The target is an archaeal protein annotated as a hydrogenase formation chaperone of the HypC/HybG/HupF family. Its binding site is a broad surface of helices, strands and loops, and our binder is a 64-residue miniprotein of three helices.

Here is the target: MVPEEFFLKYAFPCAHVLLETGVINEKRYKELEDCAKTGNFLSREVIENSFPAAFRRIKILAENMKKDYWDIEVMKEYWYNYHNKIIDEGEGNYGLAPEFFRDFCKVHIAKVKKILPEEFLLVEYDDKKRPVSRVYVPEAKVGDKVRIHHAYAIEMVD

And here is the starting binder: QEKKLKKFLKYFSFYLKILLKAASNPDLSDDDVEAFEKMLKNFKDFLKSSKNVKTFLKILRDFV

Folding the sequences together gives this model.
Amino acid sequence: MVPEEFFLKYAFPCAHVLLETGVINEKRYKELEDCAKTGNFLSREVIENSFPAAFRRIKILAENMKKDYWDIEVMKEYWYNYHNKIIDEGEGNYGLAPEFFRDFCKVHIAKVKKILPEEFLLVEYDDKKRPVSRVYVPEAKVGDKVRIHHAYAIEMVD
Amino acid sequence: QEKKLKKFLKYFSFYLKILLKAASNPDLSDDDVEAFEKMLKNFKDFLKSSKNVKTFLKILRDFV
């Protein structure tokens, strides 16, 4: 999977925030969605301009790792570890958020409990259940593990 | 400000609609429905306070 597609699968669940706050328009929102779902080309410049806060953090992480900030290993480290650390540390205004919302924003490893109609999974993590879209992981089966972010299952976990 | 509040409610309304659509699935057990209703209740209770909404708008800008 190319870094552009990988980043957008994790970030696109948040893109509705950007649309509603006016950072991006409807045309850009659909372009981001299309790249996340199908891997259709979208330039790195367009992606970076759409997610300025994420790329500021990714660039710092990449410098610390001594890697290019579009390196897939930097993108994995950001979404697998660094993102949740930012939330747990209460960076910016996260310290003011209620626990249920901080939990919703985190990336979790969850177990598939049930396959639901209309492209949903019921998943469980930390004694919690959540319905998530399976659009990115159509191969997921009961008992499988997936990484989740907001209302989406993003990728399979071994 | 009221304009900022309306944008926040629209954002949560979008995610609440996704959760409600999933929760209306006839294949869900009573326990599954209860879990979804608990999640929806947490969001609805949070949205009742204007202090929480103002704080949350600040958080959204930091998240992305």
């Amino acid at each position: 999977m190319v870094p552009e597609e990988f980043f957008l699968k994790y970030a696109f669940p948040c893109a509705h925030v950007l649309l509603e706050t006016g950072v991006i328009n409807e045309k850009r929102y659909k372009e981001l969605e299309d790249c996340a779902k199908t891997g259709n080309f979208l330039s790195r410049e367009v992606i970076e301009n759409s997610f300025p806060a994420a790329f500021r953090r990714i660039k710092i992480l990449a410098e610390n790792m001594k890697k290019d900030y579009w390196d897939i290993e930097v993108m994995k480290e950001y979404w697998y570890n660094y993102h949740n650390k930012i939330i747990d540390e209460g960076e910016g205004n996260y310290g003011l958020a209620p626990e249920f919302f901080r939990d919703f924003c985190k990336v979790h490893i969850a177990k598939v409990k049930k396959i639901l109609p209309e492209e949903f999974l019921l998943v469980e993590y930390d004694d919690k259940k959540r319905p998530v879209s399976r659009v990115y992981v159509p191969e997921a089966k009961v008992g499988d593990k997936v990484r989740i972010h907001h209302a989406y299952a993003i990728e399979m976990v071994d | 400000q009221e304009k900022k509040l309306k944008k926040f409610l629209k954002y949560f309304s979008f995610y609440l609609k996704i959760l409600l659509k999933a929760a209306s699935n006839p294949d869900l057990s009573d326990d599954d429905v209860e879990a979804f209703e608990k999640m929806l209740k947490n969001f609805k209770d949070f949205l009742k306070s204007s202090k929480n909404v103002k704080t949350f708008l600040k958080i959204l800008r930091d998240f992305v």

The site has a helical side, with the target's H16, V17, E20, Y94 and the phenylalanines F100, F101 and F104, and a strand side, with F120, L122, P131 and the charged K114 and E118. Every structure and binding outcome we discuss is a computational estimate, and none has been measured. We compare each mutant with the current lead, which to begin with is the starting binder.

We start in the binder's third helix with D62N, and the modelled interface is essentially unchanged. The aspartate hydrogen-bonds to the target's N93; the neutral asparagine gives that up and makes a backbone hydrogen bond with the target's R57. One polar contact seems to substitute for another, and we keep D62.

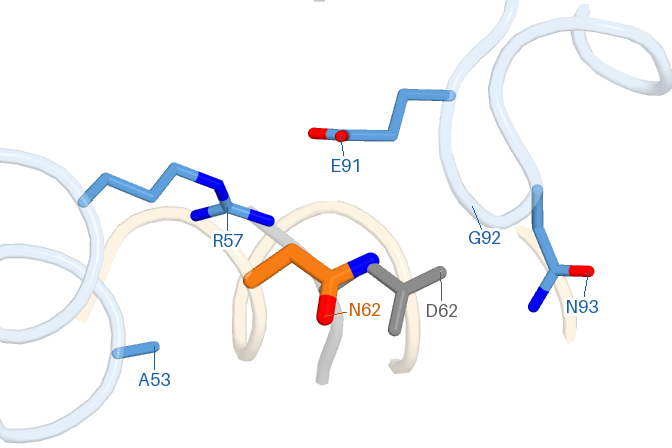
D62N near the target's R57, E91 and N93, with the old side chain in gray, the new one in orange and target residues in blue. Throughout, dashed lines are the polar contacts of just the one model drawn; the text counts only contacts that most of the models share.

With Y15R/I18L, in the first helix, the modelled interface again holds level. Y15 lies against the target's F104 and A151, whereas arginine hydrogen-bonds to Y152. At position 18, leucine only grazes the target's F120, which isoleucine contacts properly. The new bond may offset the lost nonpolar contact, and neither swap is kept.

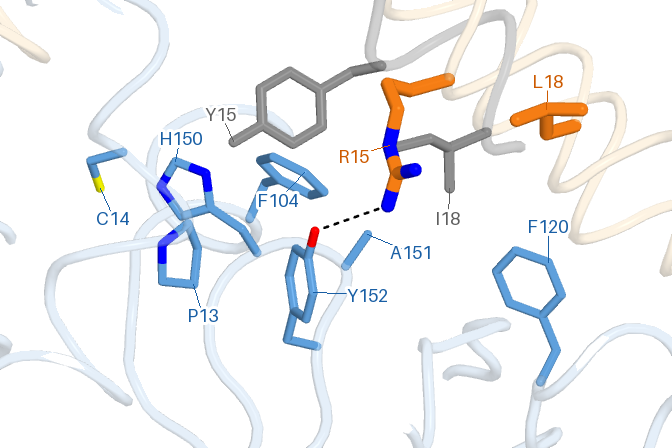
Y15R/I18L with the target's F104, F120, A151 and Y152.

Next comes I18M/F46L, and the modelled interface improves. Methionine preserves the contact with the target's F120. In the second helix, F46 sits against the target's P98 and F100, while leucine meets F100 and F101. A flexible aliphatic side chain may fit between those rings more readily than another ring does, though we cannot separate the two swaps. This mutant becomes the current lead.

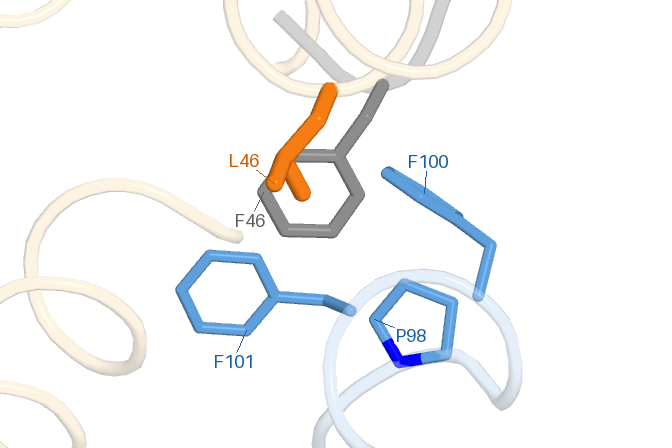
F46L beside the target's P98, F100 and F101.

L57T/F63R, both in the third helix, improves the modelled interface further. Position 57 is marginal either way: leucine brushes the target's T21, and threonine brushes V17 and T21. F63 touches the target's C14, H83, Y94 and H149, of which arginine retains only Y94. Elsewhere, the binder's M18 picks up the target's A151. These contacts do not readily explain the gain, but both swaps go forward.

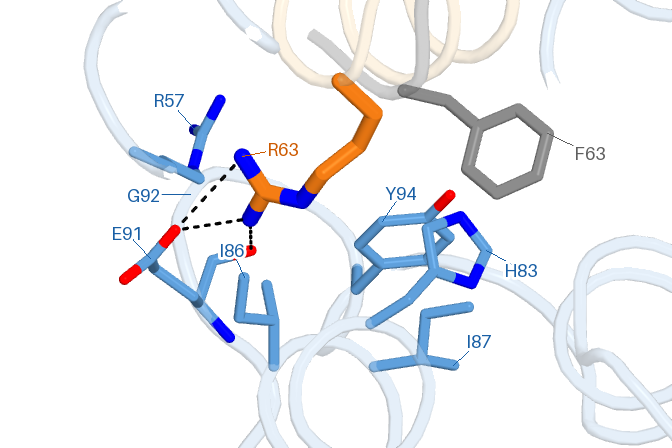
F63R among the target's R57, H83, I86 and Y94.

When we make Y15T/L28E, the modelled interface deteriorates. Threonine loses the tyrosine's contact with the target's F104 and scarcely reaches A151, and the binder's M18 and A22 lose A151 and P131, respectively. In the loop after the first helix, E28 turns a glancing contact into a salt bridge with the target's K114. That ion pair apparently cannot make up for the thinner nonpolar contact, so the current lead stands.

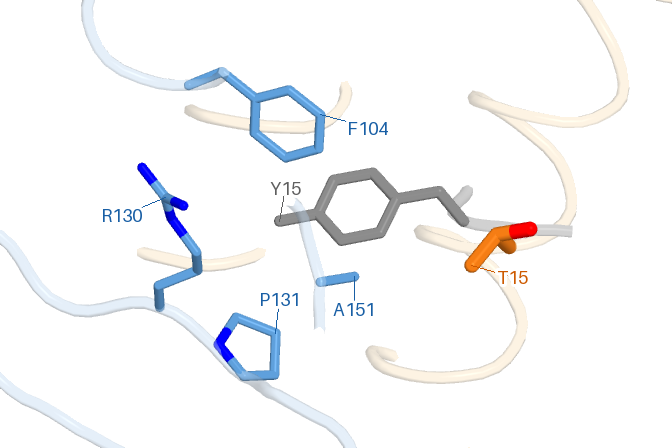
Y15T with the target's F104, R130, P131 and A151.

For K7Y/D32E/R63Y, the modelled interface improves. Near the start of the first helix, K7 touches only the target's E20; tyrosine spreads across H16, L19, E20 and E26 and hydrogen-bonds to E26. The backbone at binder positions 6, 7 and 8 now hydrogen-bonds with E20 too. In the second helix, E32 keeps the aspartate's salt bridge to the target's K114, while the one to K129 becomes a simple contact. Y63 adds the target's R57 and I86 to Y94.

Tyrosine offers both a broad ring and a hydroxyl, which plausibly suits these partly polar edges of the site. The credit belongs to the three swaps as a group, and all enter the current lead.

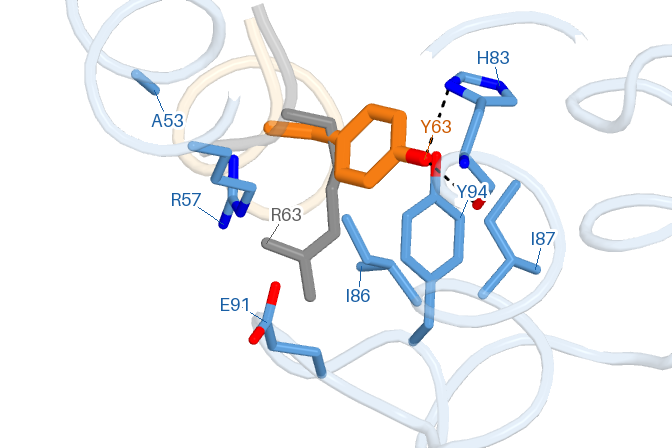
R63Y with the target's R57, I86 and Y94.

The single swap L5S also improves the modelled interface. Leucine rests against the target's E20 and makes a backbone hydrogen bond to it; serine keeps just the bond. The gain belongs to this swap, although no new contact accounts for it. Perhaps a small polar residue is more comfortable than a greasy one beside a carboxylate. We keep S5.

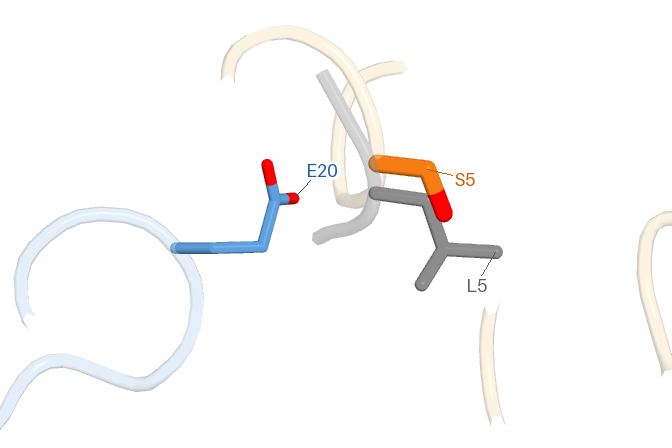
L5S next to the target's E20.

M39L/R61K makes little difference to the modelled interface. In the second helix, leucine touches the target's R130 just as methionine does. In the third, lysine keeps the arginine's contact with the target's T21 but lets go of V17. These conservative swaps seem to be tolerated, and we adopt neither.

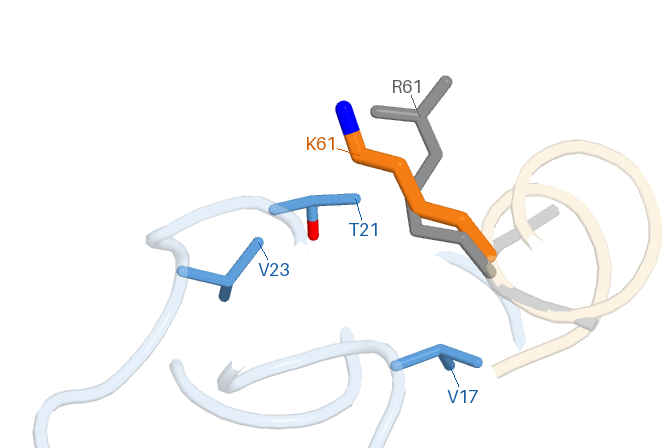
R61K near the target's V17, T21 and V23.

With V53K/T57Q in the third helix, the modelled interface deteriorates sharply. Neither residue at position 53 has a lasting contact with the target. T57, by now lying against the target's V17 and E20, gives way to a longer glutamine that touches T21 instead. The first helix gains a few contacts, but S5 and K6 lose their backbone bonds to the target's E20, and Y7 loses the target's L19. The pair may unsettle the helix end that grips E20, or the lysine may disturb the binder's own fold. Both are discarded.

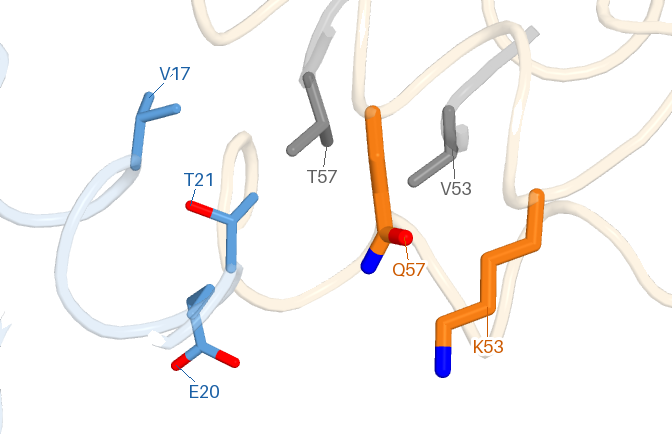
V53K/T57Q, viewed with the target's V17, E20 and T21.

Now take K17Y/L60V: the modelled interface deteriorates. In the first helix, K17 has no consistent partner, and tyrosine only skims the target's E118. In the third, L60 spans the target's V17, F101 and H150, while the shorter valine keeps V17 and F101 but exchanges H150 for C14. The binder's Y11 and T57 also lose the target's P13 and V17, respectively. Valine may underfill this spot, though this pair alone cannot tell us. The current lead stays.

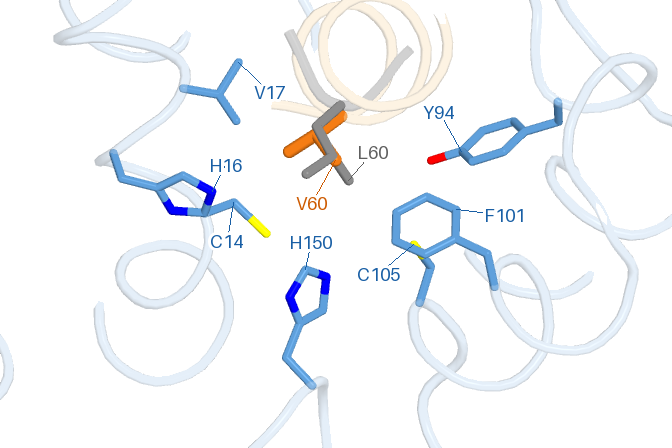
L60V among the target's C14, V17, F101 and H150.

K21V/F56A likewise causes the modelled interface to deteriorate. Valine in the first helix touches the target's P117 and E118 but cannot make the lysine's salt bridge to E118. In the third helix, F56 covers the target's A97, P98 and F101, and alanine reaches only F101. Neighbouring binder residues take over A97 and P98, yet S5 and Y7 lose hydrogen bonds to the target's E20 and E26. Losing either the charge or the ring could be costly, and we retain both.

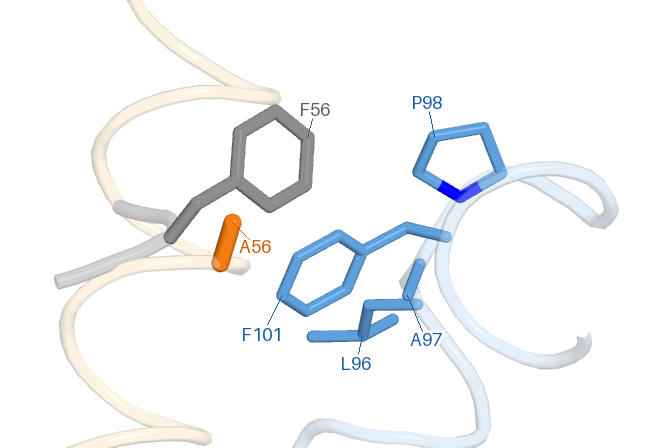
F56A with the target's A97, P98 and F101.

Three swaps in the first helix give F8I/F12H/A22S, and the modelled interface deteriorates. I8 keeps the contact with the target's H16 and the backbone bond to E20, and adds V17. S22 meets the target's P131 as alanine does. The clearest loss is at position 12, where phenylalanine lies against the target's F101 and F104 and histidine only brushes H16 and F101. A polar ring is probably a poor match for that aromatic patch, although it is not tested alone. None is carried forward.

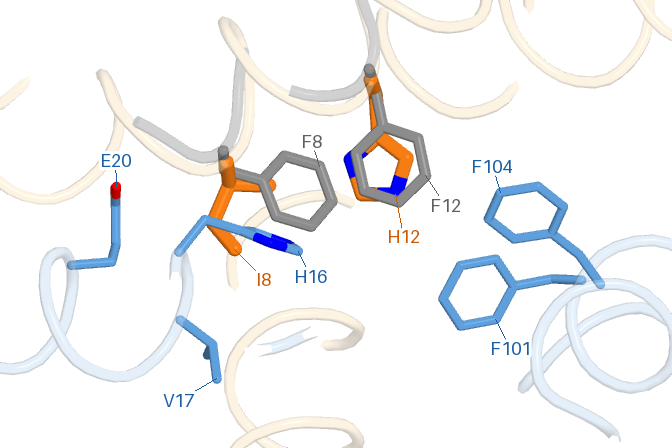
F8I/F12H with the target's H16, V17, E20, F101 and F104.

Then we have Y15V/K17Y, and the modelled interface improves. In the current lead, Y15 contacts the target's F104, P131 and A151 and hydrogen-bonds to R130 and the P131 backbone; valine keeps only F104. But Y17 now lies along the target's E118 and F120 and hydrogen-bonds to E118. The binder's F14, M18 and M39 also gain the target's F120, A151 and F104, respectively.

Remember that Y17 hardly engages when paired with L60V, so context matters. A smaller residue at 15 may let the helix settle closer, but size cannot be the whole story: the similarly sized, more polar threonine misses F104 and belongs to a mutant that fares worse. We take both swaps into the current lead.

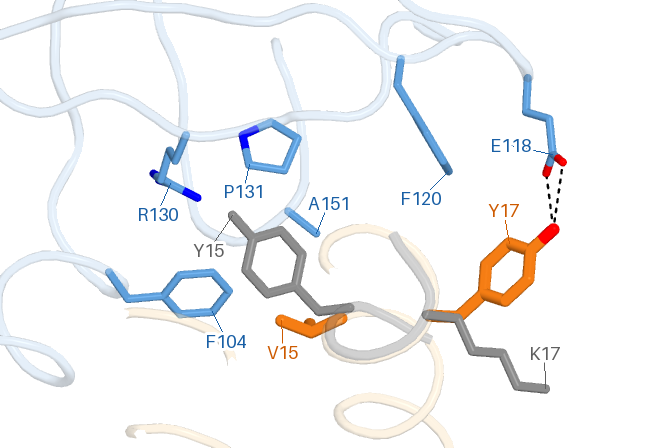
Y15V/K17Y with the target's F104, E118, F120 and P131.

For N42D/K58R/L60V, the modelled interface deteriorates. D42, in the second helix, touches the target's F100 as asparagine does, and neither lysine nor arginine at 58 holds on to the target. V60 once more exchanges the target's H150 for C14. Both mutants containing L60V do worse, which suggests, without isolating it, that leucine's reach matters. We leave all three behind.

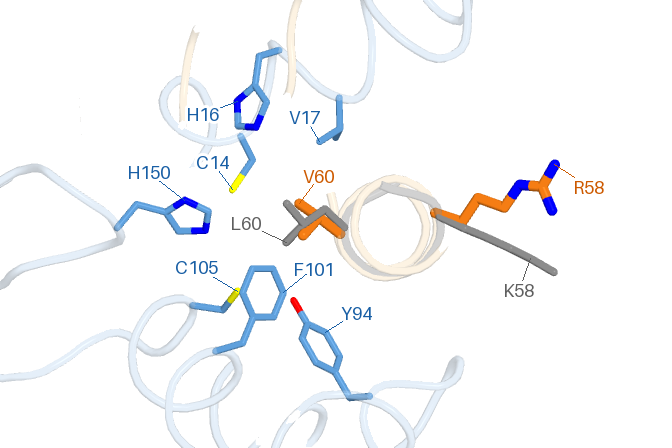
K58R/L60V, viewed with the target's C14, V17, F101 and H150.

L16I/N25S leaves the modelled interface about where it was. Position 16, in the first helix, stays out of regular contact with the target, and in the following loop serine skirts the target's L116 and P117 much as asparagine does. Such peripheral positions seem to offer little leverage, and the current lead is unchanged.

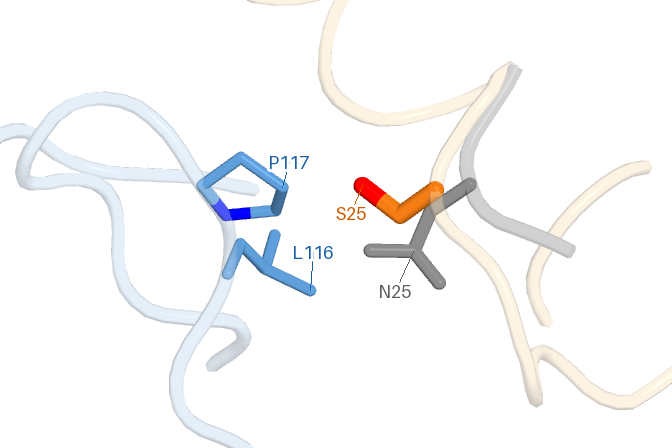
N25S beside the target's L116 and P117.

With F36L/N42D in the second helix, the modelled interface is much the same. F36 touches the target's L122, K129, R130 and P131; leucine keeps L122 and R130, which may be enough. D42 again meets the target's F100, and its tolerance here makes it a less likely cause of the decline with N42D/K58R/L60V. Neither swap is kept.

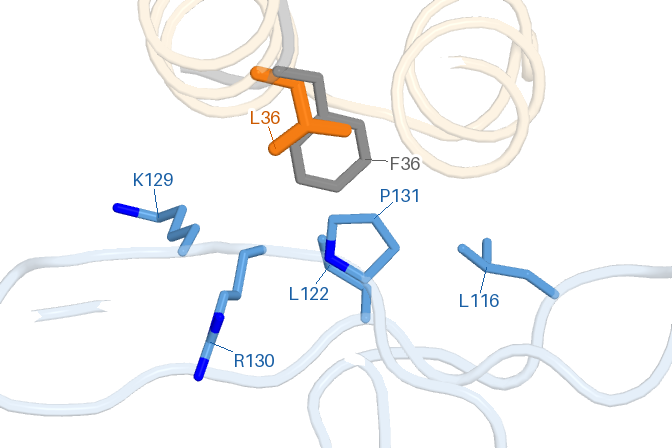
F36L with the target's L122, K129, R130 and P131.

The best design overall is therefore the one reached with Y15V/K17Y, which carries L5S/K7Y/Y15V/K17Y/I18M/D32E/F46L/L57T/F63Y relative to the start. Its modelled interface is greatly improved over the starting binder's and is predicted with confidence.

Its sequence is: QEKKSKYFLKYFSFVLYMLLKAASNPDLSDDEVEAFEKMLKNFKDLLKSSKNVKTFTKILRDYV

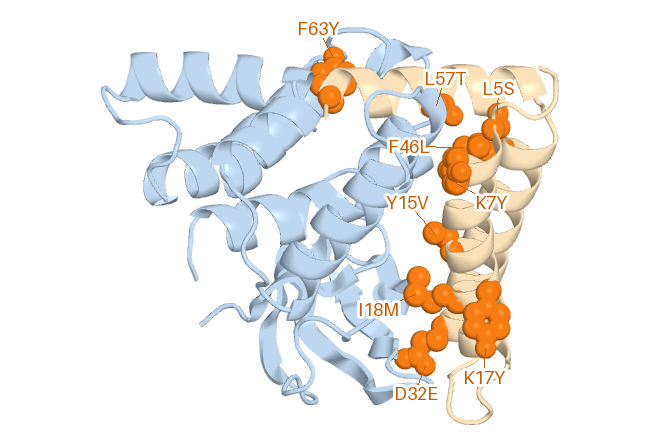
The final complex, with the target in pale blue, the binder in pale orange and the side chains that differ from the start as orange spheres.

So what does this target want? The predictions favor a hydrophobic centre, with the binder's F12, V15, F43, L46, F56 and L60 covering the target's F100, F101 and F104, and L60 also reaching V17 and H150. On the strand side, they favor nonpolar residues such as the binder's F14, M18 and F36 over the target's F120, L122 and P131, with leucine apparently acceptable at 36.

Around the rim, the favored design has tyrosines at 7, 17 and 63, pairing ring contact with hydrogen bonds to the target's E26, E118 and the backbone of E91. It has complementary charges, binder K21 against target E118 and binder E32 against target K114. It also has a small polar residue at 5 and threonine at 57, where the start of the first helix bonds through its backbone to the target's E20.

The predictions argue against shrinking F56 or L60, putting histidine at 12, removing the charge at 21 and, most strongly, combining V53K with T57Q. Each of these warnings comes from mutants with several swaps, and only L5S is an improvement isolated on its own.